The target is a STAS/SEC14 domain-containing protein from Seohaeicola.

Target sequence: MTCRYDIFPDLNVARIIYAGYPKARDVVELIDALERDPKYHRTVDEIIHLSCIKWPKVDLAVVDNLCELIGGLFRMNNRCKRIAVVASQEPGRLIAARFLRVMERNSRLRAAYFTQTHPAMRFLGVCDGRLLEHAAPTPRLV

Starting minibinder sequence: MSELEKAFEELIEVLKKNPDNYEKIREAAKKFLEAAKKDDSDFFNPPITFVLFMLASFFSFFRGKK

The two are predicted to dock like this:
């Protein structure tokens, strides 16, 4: 599974994991699932993991031009959430940097990039071992 | 050009021409998202996927929720 999430209501954190070769359809399914989840709302903080993305070489000029343009898409967001982006290897680190650049154009958001999960948890004001586990979900046997 | 690619280009043009018109931006983004839901292509498109990554973090904006 290339896109998945878990919500931890007691922490007010959603953990989003992108892995492998996420396609537009995969991300749309994630968006659709988040829209239906009553535990997800605009004030839920986010930790986004990008270390397991295996995209081939990406045209950086195209992505950078997009960062300049899409900042307006997010200017209407409020300042009620924090977003931590975690990536320890390429291409996830490159994507994380672009994520942050877009977020910084929206002064109403608090966003930061980290190479490790623990500093990201500290940025979100949480300390819980559940957020250190982002492997694929264990199949249910029942 | 697929309908998803057309809707993406329209979104980009709206953003360029109307950077402060939130209603136009919202409508173009909704069209793009609907086109992405219908798209059956399995082709890798990093620019479109990157924009969808950003939308996943802010999807409540498109539903008019508080």
């Amino acid at each position: 599974m290339t896109c998945r999430y878990d919500i931890f209501p007691d922490l007010n954190v959603a953990r989003i994991i992108y892995a492998g070769y996420p396609k537009a359809r995969d991300v749309v399914e994630l968006i659709d699932a988040l829209e239906r989840d009553p535990k997800y709302h605009r004030t839920v903080d986010e930790i986004i993991h990008l270390s397991c993305i295996k995209w081939p070489k990406v045209d950086l000029a195209v992505v950078d031009n997009l960062c300049e343009l899409i900042g307006g898409l997010f200017r209407m967001n409020n300042r009620c959430k924090r977003i931590a982006v975690v990536a320890s290897q390429e291409p996830g680190r490159l994507i994380a940097a672009r994520f942050l650049r877009v977020m910084e154009r929206n002064s109403r958001l608090r966003a930061a990039y980290f190479t490790q999960t623990h500093p990201a948890m500290r940025f979100l004001g949480v300390c819980d071992g559940r957020l250190l586990e982002h492997a694929a979900p264990t199949p249910r046997l029942v | 050009m697929s309908e998803l690619e057309k809707a993406f280009e329209e979104l980009i043009e709206v953003l360029k021409k109307n950077p402060d018109n939130y209603e136009k931006i919202r409508e173009a983004a909704k069209k793009f998202l609907e086109a992405a839901k219908k798209d059956d292509s399995d082709f890798f498109n990093p620019p479109i996927t990157f924009v969808l990554f950003m939308l996943a973090s802010f999807f409540s904006f498109f539903r008019g929720k508080k």

All structures and binding outcomes described here were predicted by computation, and none was measured experimentally.

The first step made the change A56K in the binder's third helix, and predicted binding was reduced. Ala56 had rested against the target's Ile31, whereas the lysine variant could not be placed on the target with confidence. A long, charged side chain was probably a poor match for a site where a methyl group met a hydrophobic surface. The starting design remained the baseline.

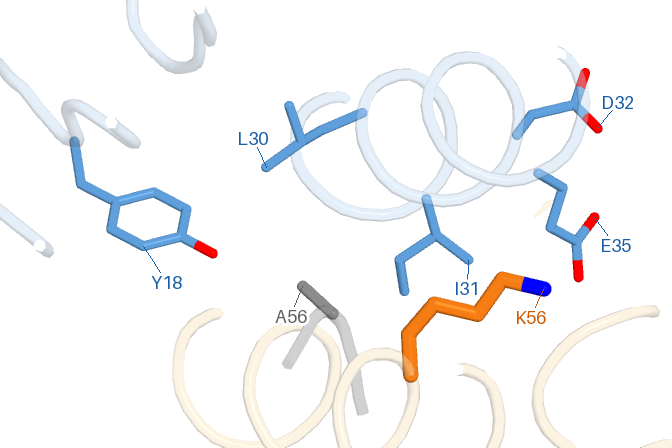
A56K laid onto the earlier pose, with the old side chain in gray, the new one in orange and target residues, including Tyr18, Ile31 and Glu35, in blue. The close-ups each come from a single predicted structure, whose polar contacts are dashed; some don't hold up in repeat predictions, and the text doesn't count them.

F53Y, in the same helix, gave a predicted loss and was discarded. The binder's Phe53 had been surrounded by the target's Tyr18, Pro22, Val27, Ile53, Trp55, Ile95 and Phe99, and with tyrosine no reliable complex emerged. Since the only addition was a hydroxyl, this largely nonpolar pocket may have lacked either the room for it or a partner to satisfy it.

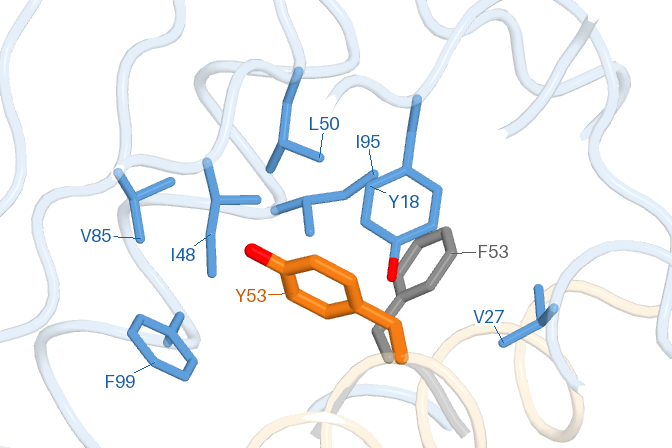
F53Y among target residues including Tyr18, Val27, Ile95 and Phe99.

The combination L4F/L15I/S57K was disfavored by the calculation and was not kept. In the binder's first helix, Leu4 had grazed the target's Ala24, and Leu15 had lain against its Ile70, Gly72 and Leu73. Ser57, in the third helix, had hydrogen-bonded to the target's Glu46 and made a backbone hydrogen bond with its Lys81. The variant's position on the target was uncertain, and the loss could not be assigned to any one change.

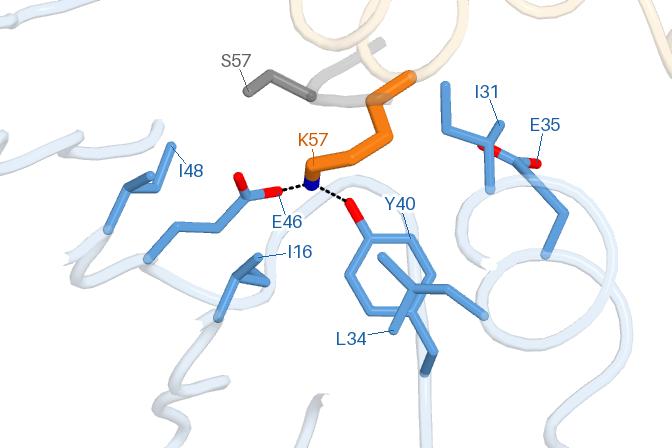
S57K with target residues including Ile16, Tyr40, Glu46 and Ile48.

With F53M, computed binding went up sharply, and the variant became the baseline. Met53 kept the contacts with the target's Tyr18, Val27, Ile53, Trp55 and Phe99, though not with Pro22 or Ile95. Elsewhere, the binder's Phe44 gained the target's Tyr21 and Pro22, and the binder's Ile12 reached the target's Leu69. Read alongside F53Y, this suggested that a flexible, nonpolar chain could follow the shape of the pocket better than a rigid ring, even while touching less of its lining.

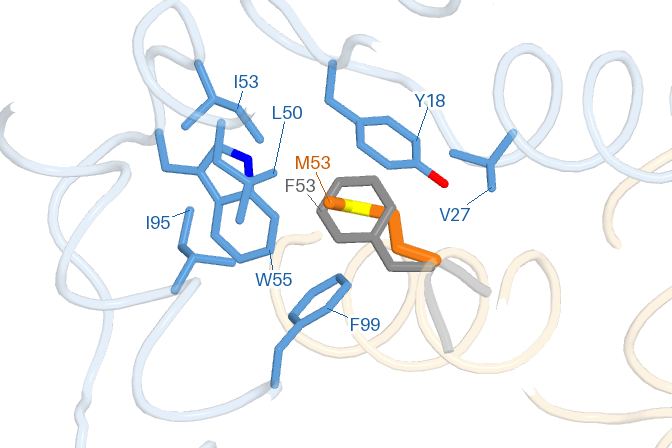
F53M among target residues including Tyr18, Val27, Ile53, Trp55 and Phe99.

S57Q left predicted binding essentially unchanged, so the baseline stood. Glutamine preserved the hydrogen bond to the target's Glu46, leaned on its Phe74 and formed backbone hydrogen bonds with its Asn77 and Arg79. However, the binder's Phe50 parted from the target's Ile70 and Val102, and Met53 from the target's Ile53. Gains at one end of the helix may have been offset by looser packing along the rest.

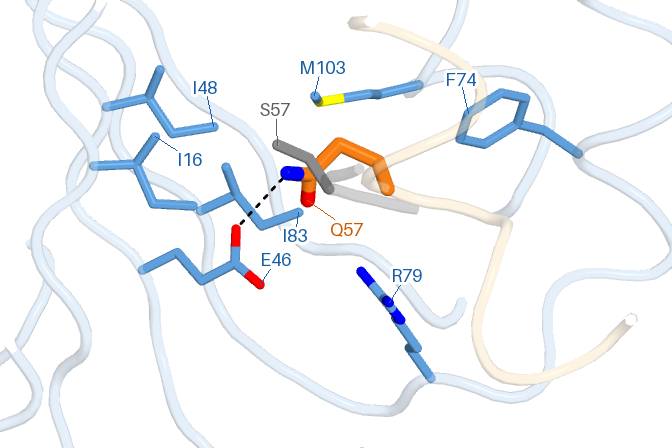
S57Q with target residues including Glu46, Phe74 and Arg79.

F58M, in the loop after the third helix, made little difference to computed binding and was not adopted at this step. Phe58 had reached the target's Phe74, Ile83, Met103 and Leu109, while methionine lay against its Leu73 and Phe74. The binder's Pro19 also gained a backbone hydrogen bond with the target's Arg75, and some packing by the binder's Ile12 and Met53 lapsed. The ring was apparently dispensable when another hydrophobic group replaced it.

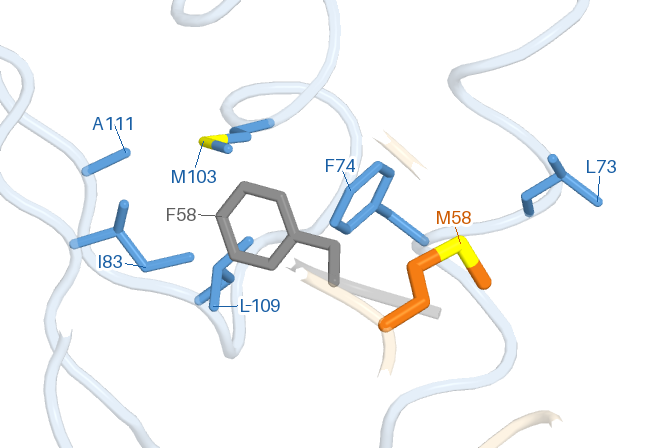
F58M with target residues including Leu73, Phe74, Ile83 and Met103.

In the first helix, F8P produced a large predicted loss and was rejected. Proline still touched the target's Leu66, as phenylalanine had, but the binder's Lys16 came away from the target's Leu69, and Phe50 from the target's Ile70 and Val102. Proline lacks the amide hydrogen that helical hydrogen bonding requires, so a distorted helix was a plausible cause.

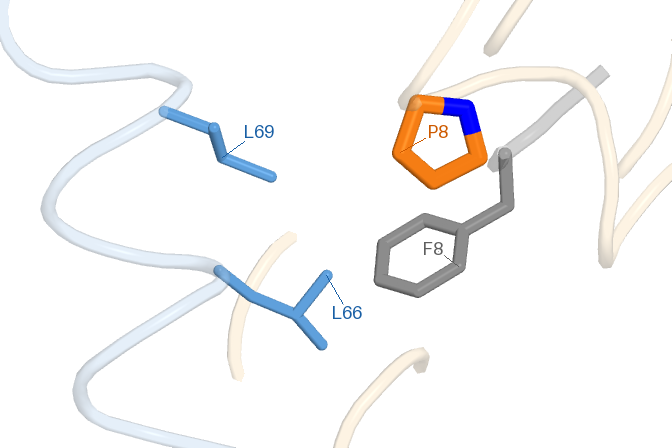
F8P beside the target's Leu66 and Leu69.

R63G, in the fourth helix, was neutral in the calculation, and the baseline retained arginine. Neither residue held a steady contact with the target, which probably explained the indifference. Small rearrangements ran both ways: the binder's Lys65 engaged the target's Glu35, while the binder's Phe44 and Thr49 let go of the target's Pro22.

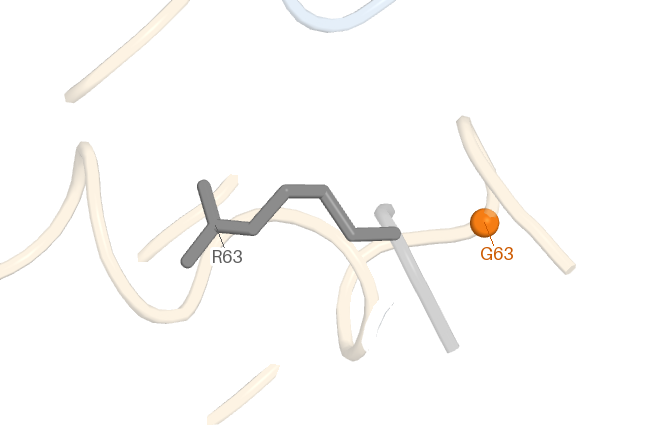
R63G, with the old binder laid onto the new pose and no target residue near enough to be drawn.

Computed binding went down steeply with A36I/K37R/L52F, which was set aside. In the second helix, Ala36 had brushed the target's Ala24, Arg25 and Val28, and Lys37 had lain on its Val28 while forming a salt bridge with its Asp32. Leu52, in the third helix, had covered the target's Ala24, Val27 and Val28. No dependable pose was found for the variant. All the changes enlarged side chains facing the same target helix, so crowding was possible, although none was tested alone.

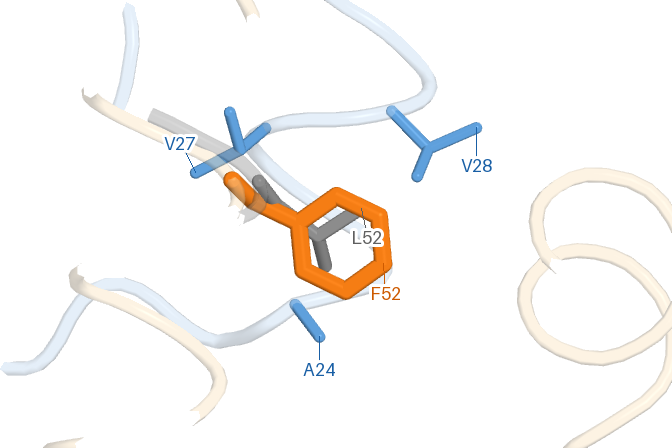
L52F beside the target's Ala24, Val27 and Val28.

F50Y, in the third helix, reduced predicted binding and was not carried forward. Phe50 had contacted the target's Trp55, Val63, Cys67, Ile70, Arg98, Phe99 and Val102, whereas tyrosine met only its Trp55, Val63 and Ile95. The binder's Met53 also lost the target's Phe99, and Met54 lost the target's Val102 and Met103. As at binder position 53, a hydroxyl seemed hard to bury, and here it may have eased the helix away from the hydrophobic surface.

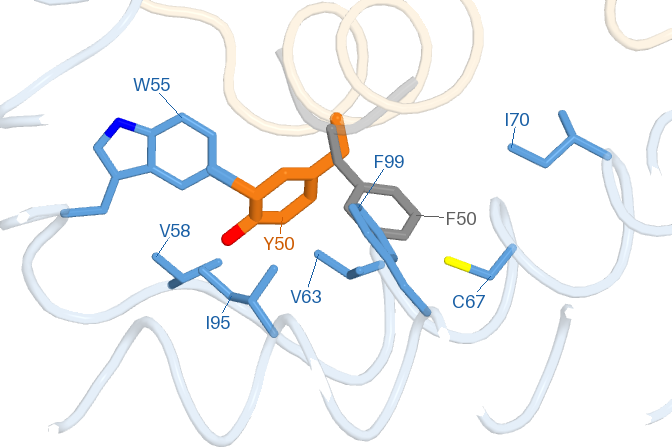
F50Y among target residues including Trp55, Val63, Ile95 and Phe99.

The next step, L33R/S60K/K66F, brought no clear predicted gain or loss and left the baseline in place. In the second helix, Leu33 had only skimmed the target's Val28 and Ile31, while arginine lay on Val28 and formed salt bridges with the target's Asp32 and Glu35. Lys60 firmed up a marginal contact with the target's Asn77, and the terminal Phe66 gave up a faint one with its Arg42. The new charge pairs brought no net benefit in this combination, perhaps because water competes well for exposed charges.

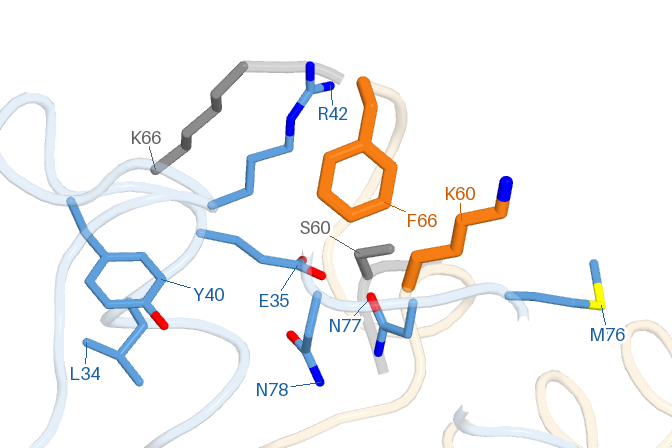
S60K and K66F with target residues including Glu35, Arg42 and Asn77.

P46N/F59L/F62A was strongly disfavored by the calculation and was dropped. Pro46, at the start of the third helix, had sat against the target's Trp55, but asparagine found no lasting partner. In the fourth helix, neither phenylalanine had held a steady contact; Leu59 now grazed the target's Ile31 and Leu73, and Ala62 its Met76. The binder shifted as a whole, and its Phe44 lost the target's Pro22 and Trp55. Removing the proline or disturbing the binder's own packing could each have contributed.

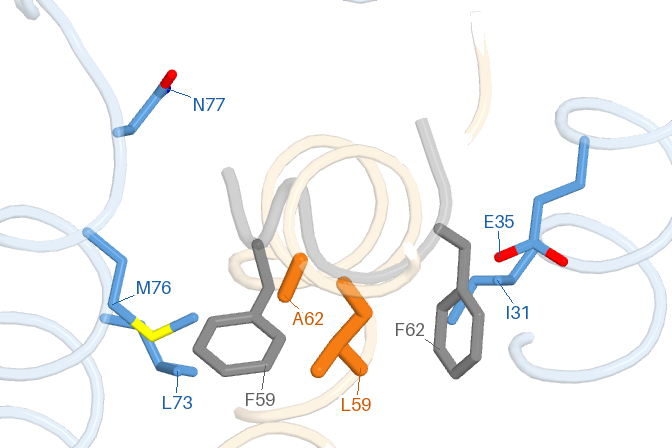
F59L and F62A with target residues including Ile31, Leu73 and Met76.

S57Q/F58M/S60Q improved predicted binding and joined F53M in the baseline. Gln57 retained the hydrogen bond to the target's Glu46, added another to its Arg79 and a backbone one with its Asn77, and lay against its Phe74 and Met103. Met58 traded the ring's contacts for the target's Leu73, Phe74 and Asn77. Gln60 lightly touched the target's Glu35 and Asn78 instead of Asn77. S57Q and F58M had each been neutral alone, so the gain could have come from their pairing, from S60Q or from all three.

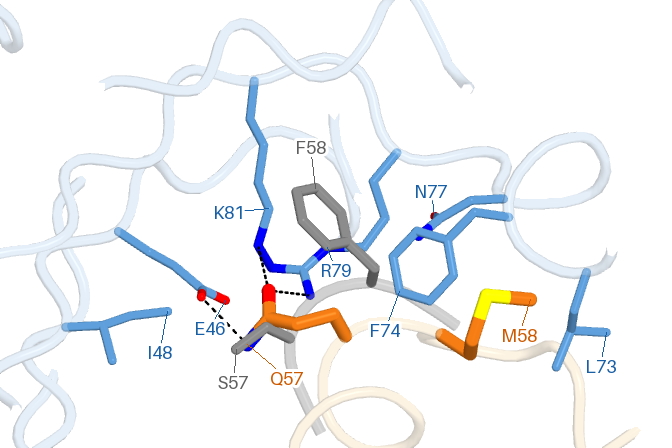
S57Q and F58M with target residues including Glu46, Leu73, Phe74, Asn77 and Arg79.

After F43M, in the loop before the third helix, computed binding stayed about level, and the change was not retained. Both side chains only brushed the target's Lys23, as might be expected of a peripheral position. The hydrogen bond from the binder's Gln57 to the target's Arg79 disappeared without evident cost.

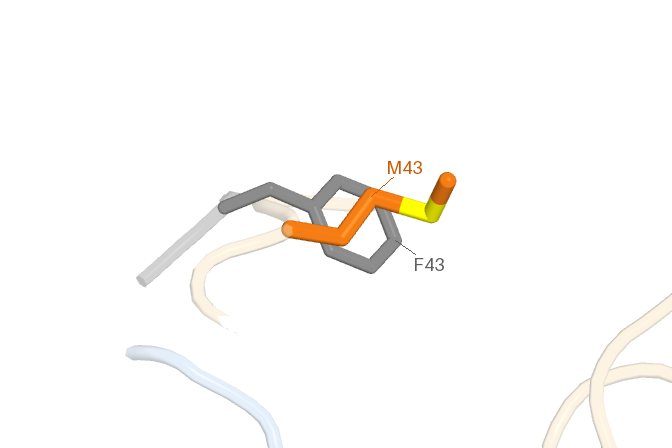
F43M, with no target residue close enough to be shown.

L33I/D40P/F44R led to a predicted loss, and the baseline held. Ile33 settled against the target's Val28, but in the following loop Pro40 forfeited the salt bridge from Asp40 to the target's Arg25. Phe44 had spanned the target's Tyr21, Pro22, Trp55 and Pro56; arginine kept only Tyr21 and brought its positive charge close to the target's Lys23. Lost packing, charge repulsion and the missing salt bridge were all credible causes, which this step could not separate.

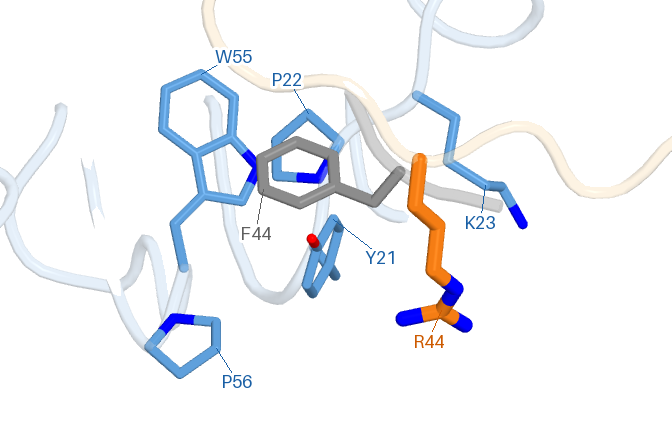
F44R with the target's Tyr21, Pro22, Lys23, Trp55 and Pro56.

V51I, in the third helix, greatly reduced predicted binding and was discarded. Isoleucine touched the target's Leu66 and Ile70 just as valine had, while the binder's Phe44 lost the target's Pro22 and Gln57 its hydrogen bond to the target's Arg79. These contacts did not explain so large an effect. One possibility was that the site was too snug for an extra methylene group.

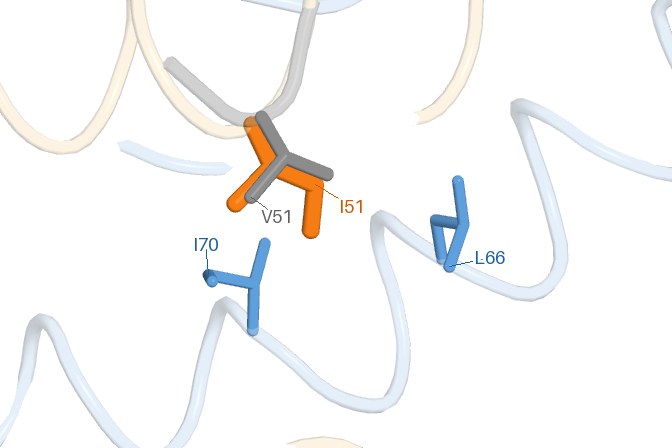
V51I beside the target's Leu66 and Ile70.

T49V, nearby in that helix, was favored by the calculation and entered the baseline. Thr49 had hydrogen-bonded to the backbone of the target's Pro22 and lain against that residue and Trp55. Valine, similar in shape but nonpolar, gave up the bond, kept the packing and added the target's Lys23. Farther off, the binder's Ala56 gained a backbone hydrogen bond with the target's Arg79, and Phe59 reached the target's Ile31 and Leu34. Nonpolar contact was apparently worth more here than the hydroxyl's bond.

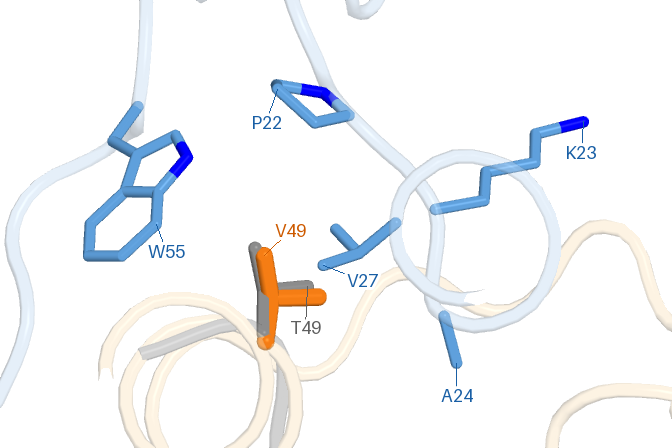
T49V with target residues including Pro22, Lys23 and Trp55.

With R63A, computed binding went down, so arginine stayed. In this baseline Arg63 formed salt bridges with the target's Asp32 and Glu35, whereas alanine scarcely reached Glu35. The binder's Met54 also lost the target's Met103, and Ala56 its bond with the target's Arg79. R63G had been neutral when the arginine had no steady partner, which suggested that this side chain mattered only once it lay against the acidic patch.

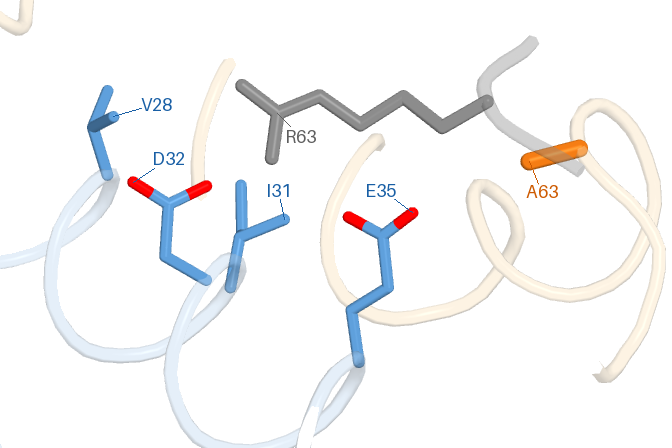
R63A with the target's Val28, Ile31, Asp32 and Glu35.

L15Y/F50E/F59R caused a large predicted loss and was rejected. Tyr15 stayed on the target's Leu69, as leucine had. Glu50 hydrogen-bonded to the target's Trp55 and paired with its Arg98, but gave up the ring's contacts with its Val63, Cys67 and Phe99. Arg59 exchanged packing against the target's Ile31, Leu34, Glu35 and Tyr40 for a salt bridge to Glu35, and the binder moved on the target. The new charge pairs probably could not repay the lost hydrophobic contact, though each change's share was unknown.

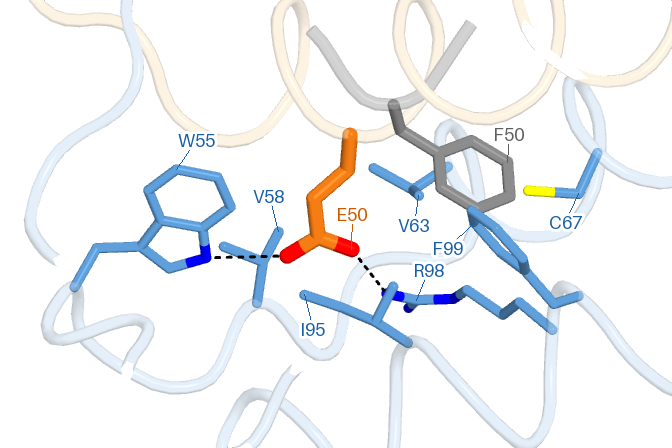
F50E among target residues including Trp55, Val63, Arg98 and Phe99.

The best design overall carried T49V/F53M/S57Q/F58M/S60Q, and its predicted binding was much improved over the start, with a confidently modelled interface.

Final sequence: MSELEKAFEELIEVLKKNPDNYEKIREAAKKFLEAAKKDDSDFFNPPIVFVLMMLAQMFQFFRGKK

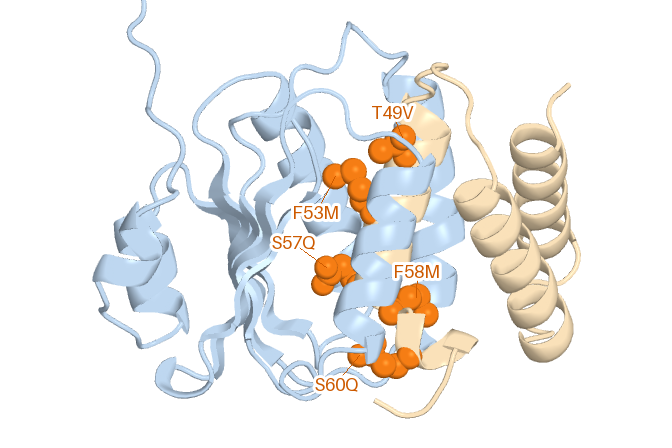
The whole final complex, with the target in pale blue, the binder in pale orange and the side chains that differ from the start as orange spheres.

Taken together, the predictions favored a binder whose third helix laid closely fitted, nonpolar side chains against the target's hydrophobic surface around Trp55 and Phe99. On the binder, this meant flexible methionine at position 53, the clearest single gain, along with phenylalanine at 50, valine at 49 and 51, and a small residue at 56. The binder's Phe44, Leu52 and Met54 extended this surface, and its first helix covered the target's Leu66 and Leu69. Toward the polar edge, the calculation preferred Gln57, bonded to the target's Glu46 and Arg79, in company with Met58 and Gln60, and it preferred arginine at 63 when that residue reached the target's Asp32 and Glu35.

The predictions disfavored tyrosine at binder positions 50 and 53, lysine at 56, extra bulk at 51 and proline within the first helix. Combinations that put charges in place of the binder's Phe44, or of its Phe50 and Phe59, also lost ground, and the variants that introduced salt bridges through new charged side chains showed no predicted gain.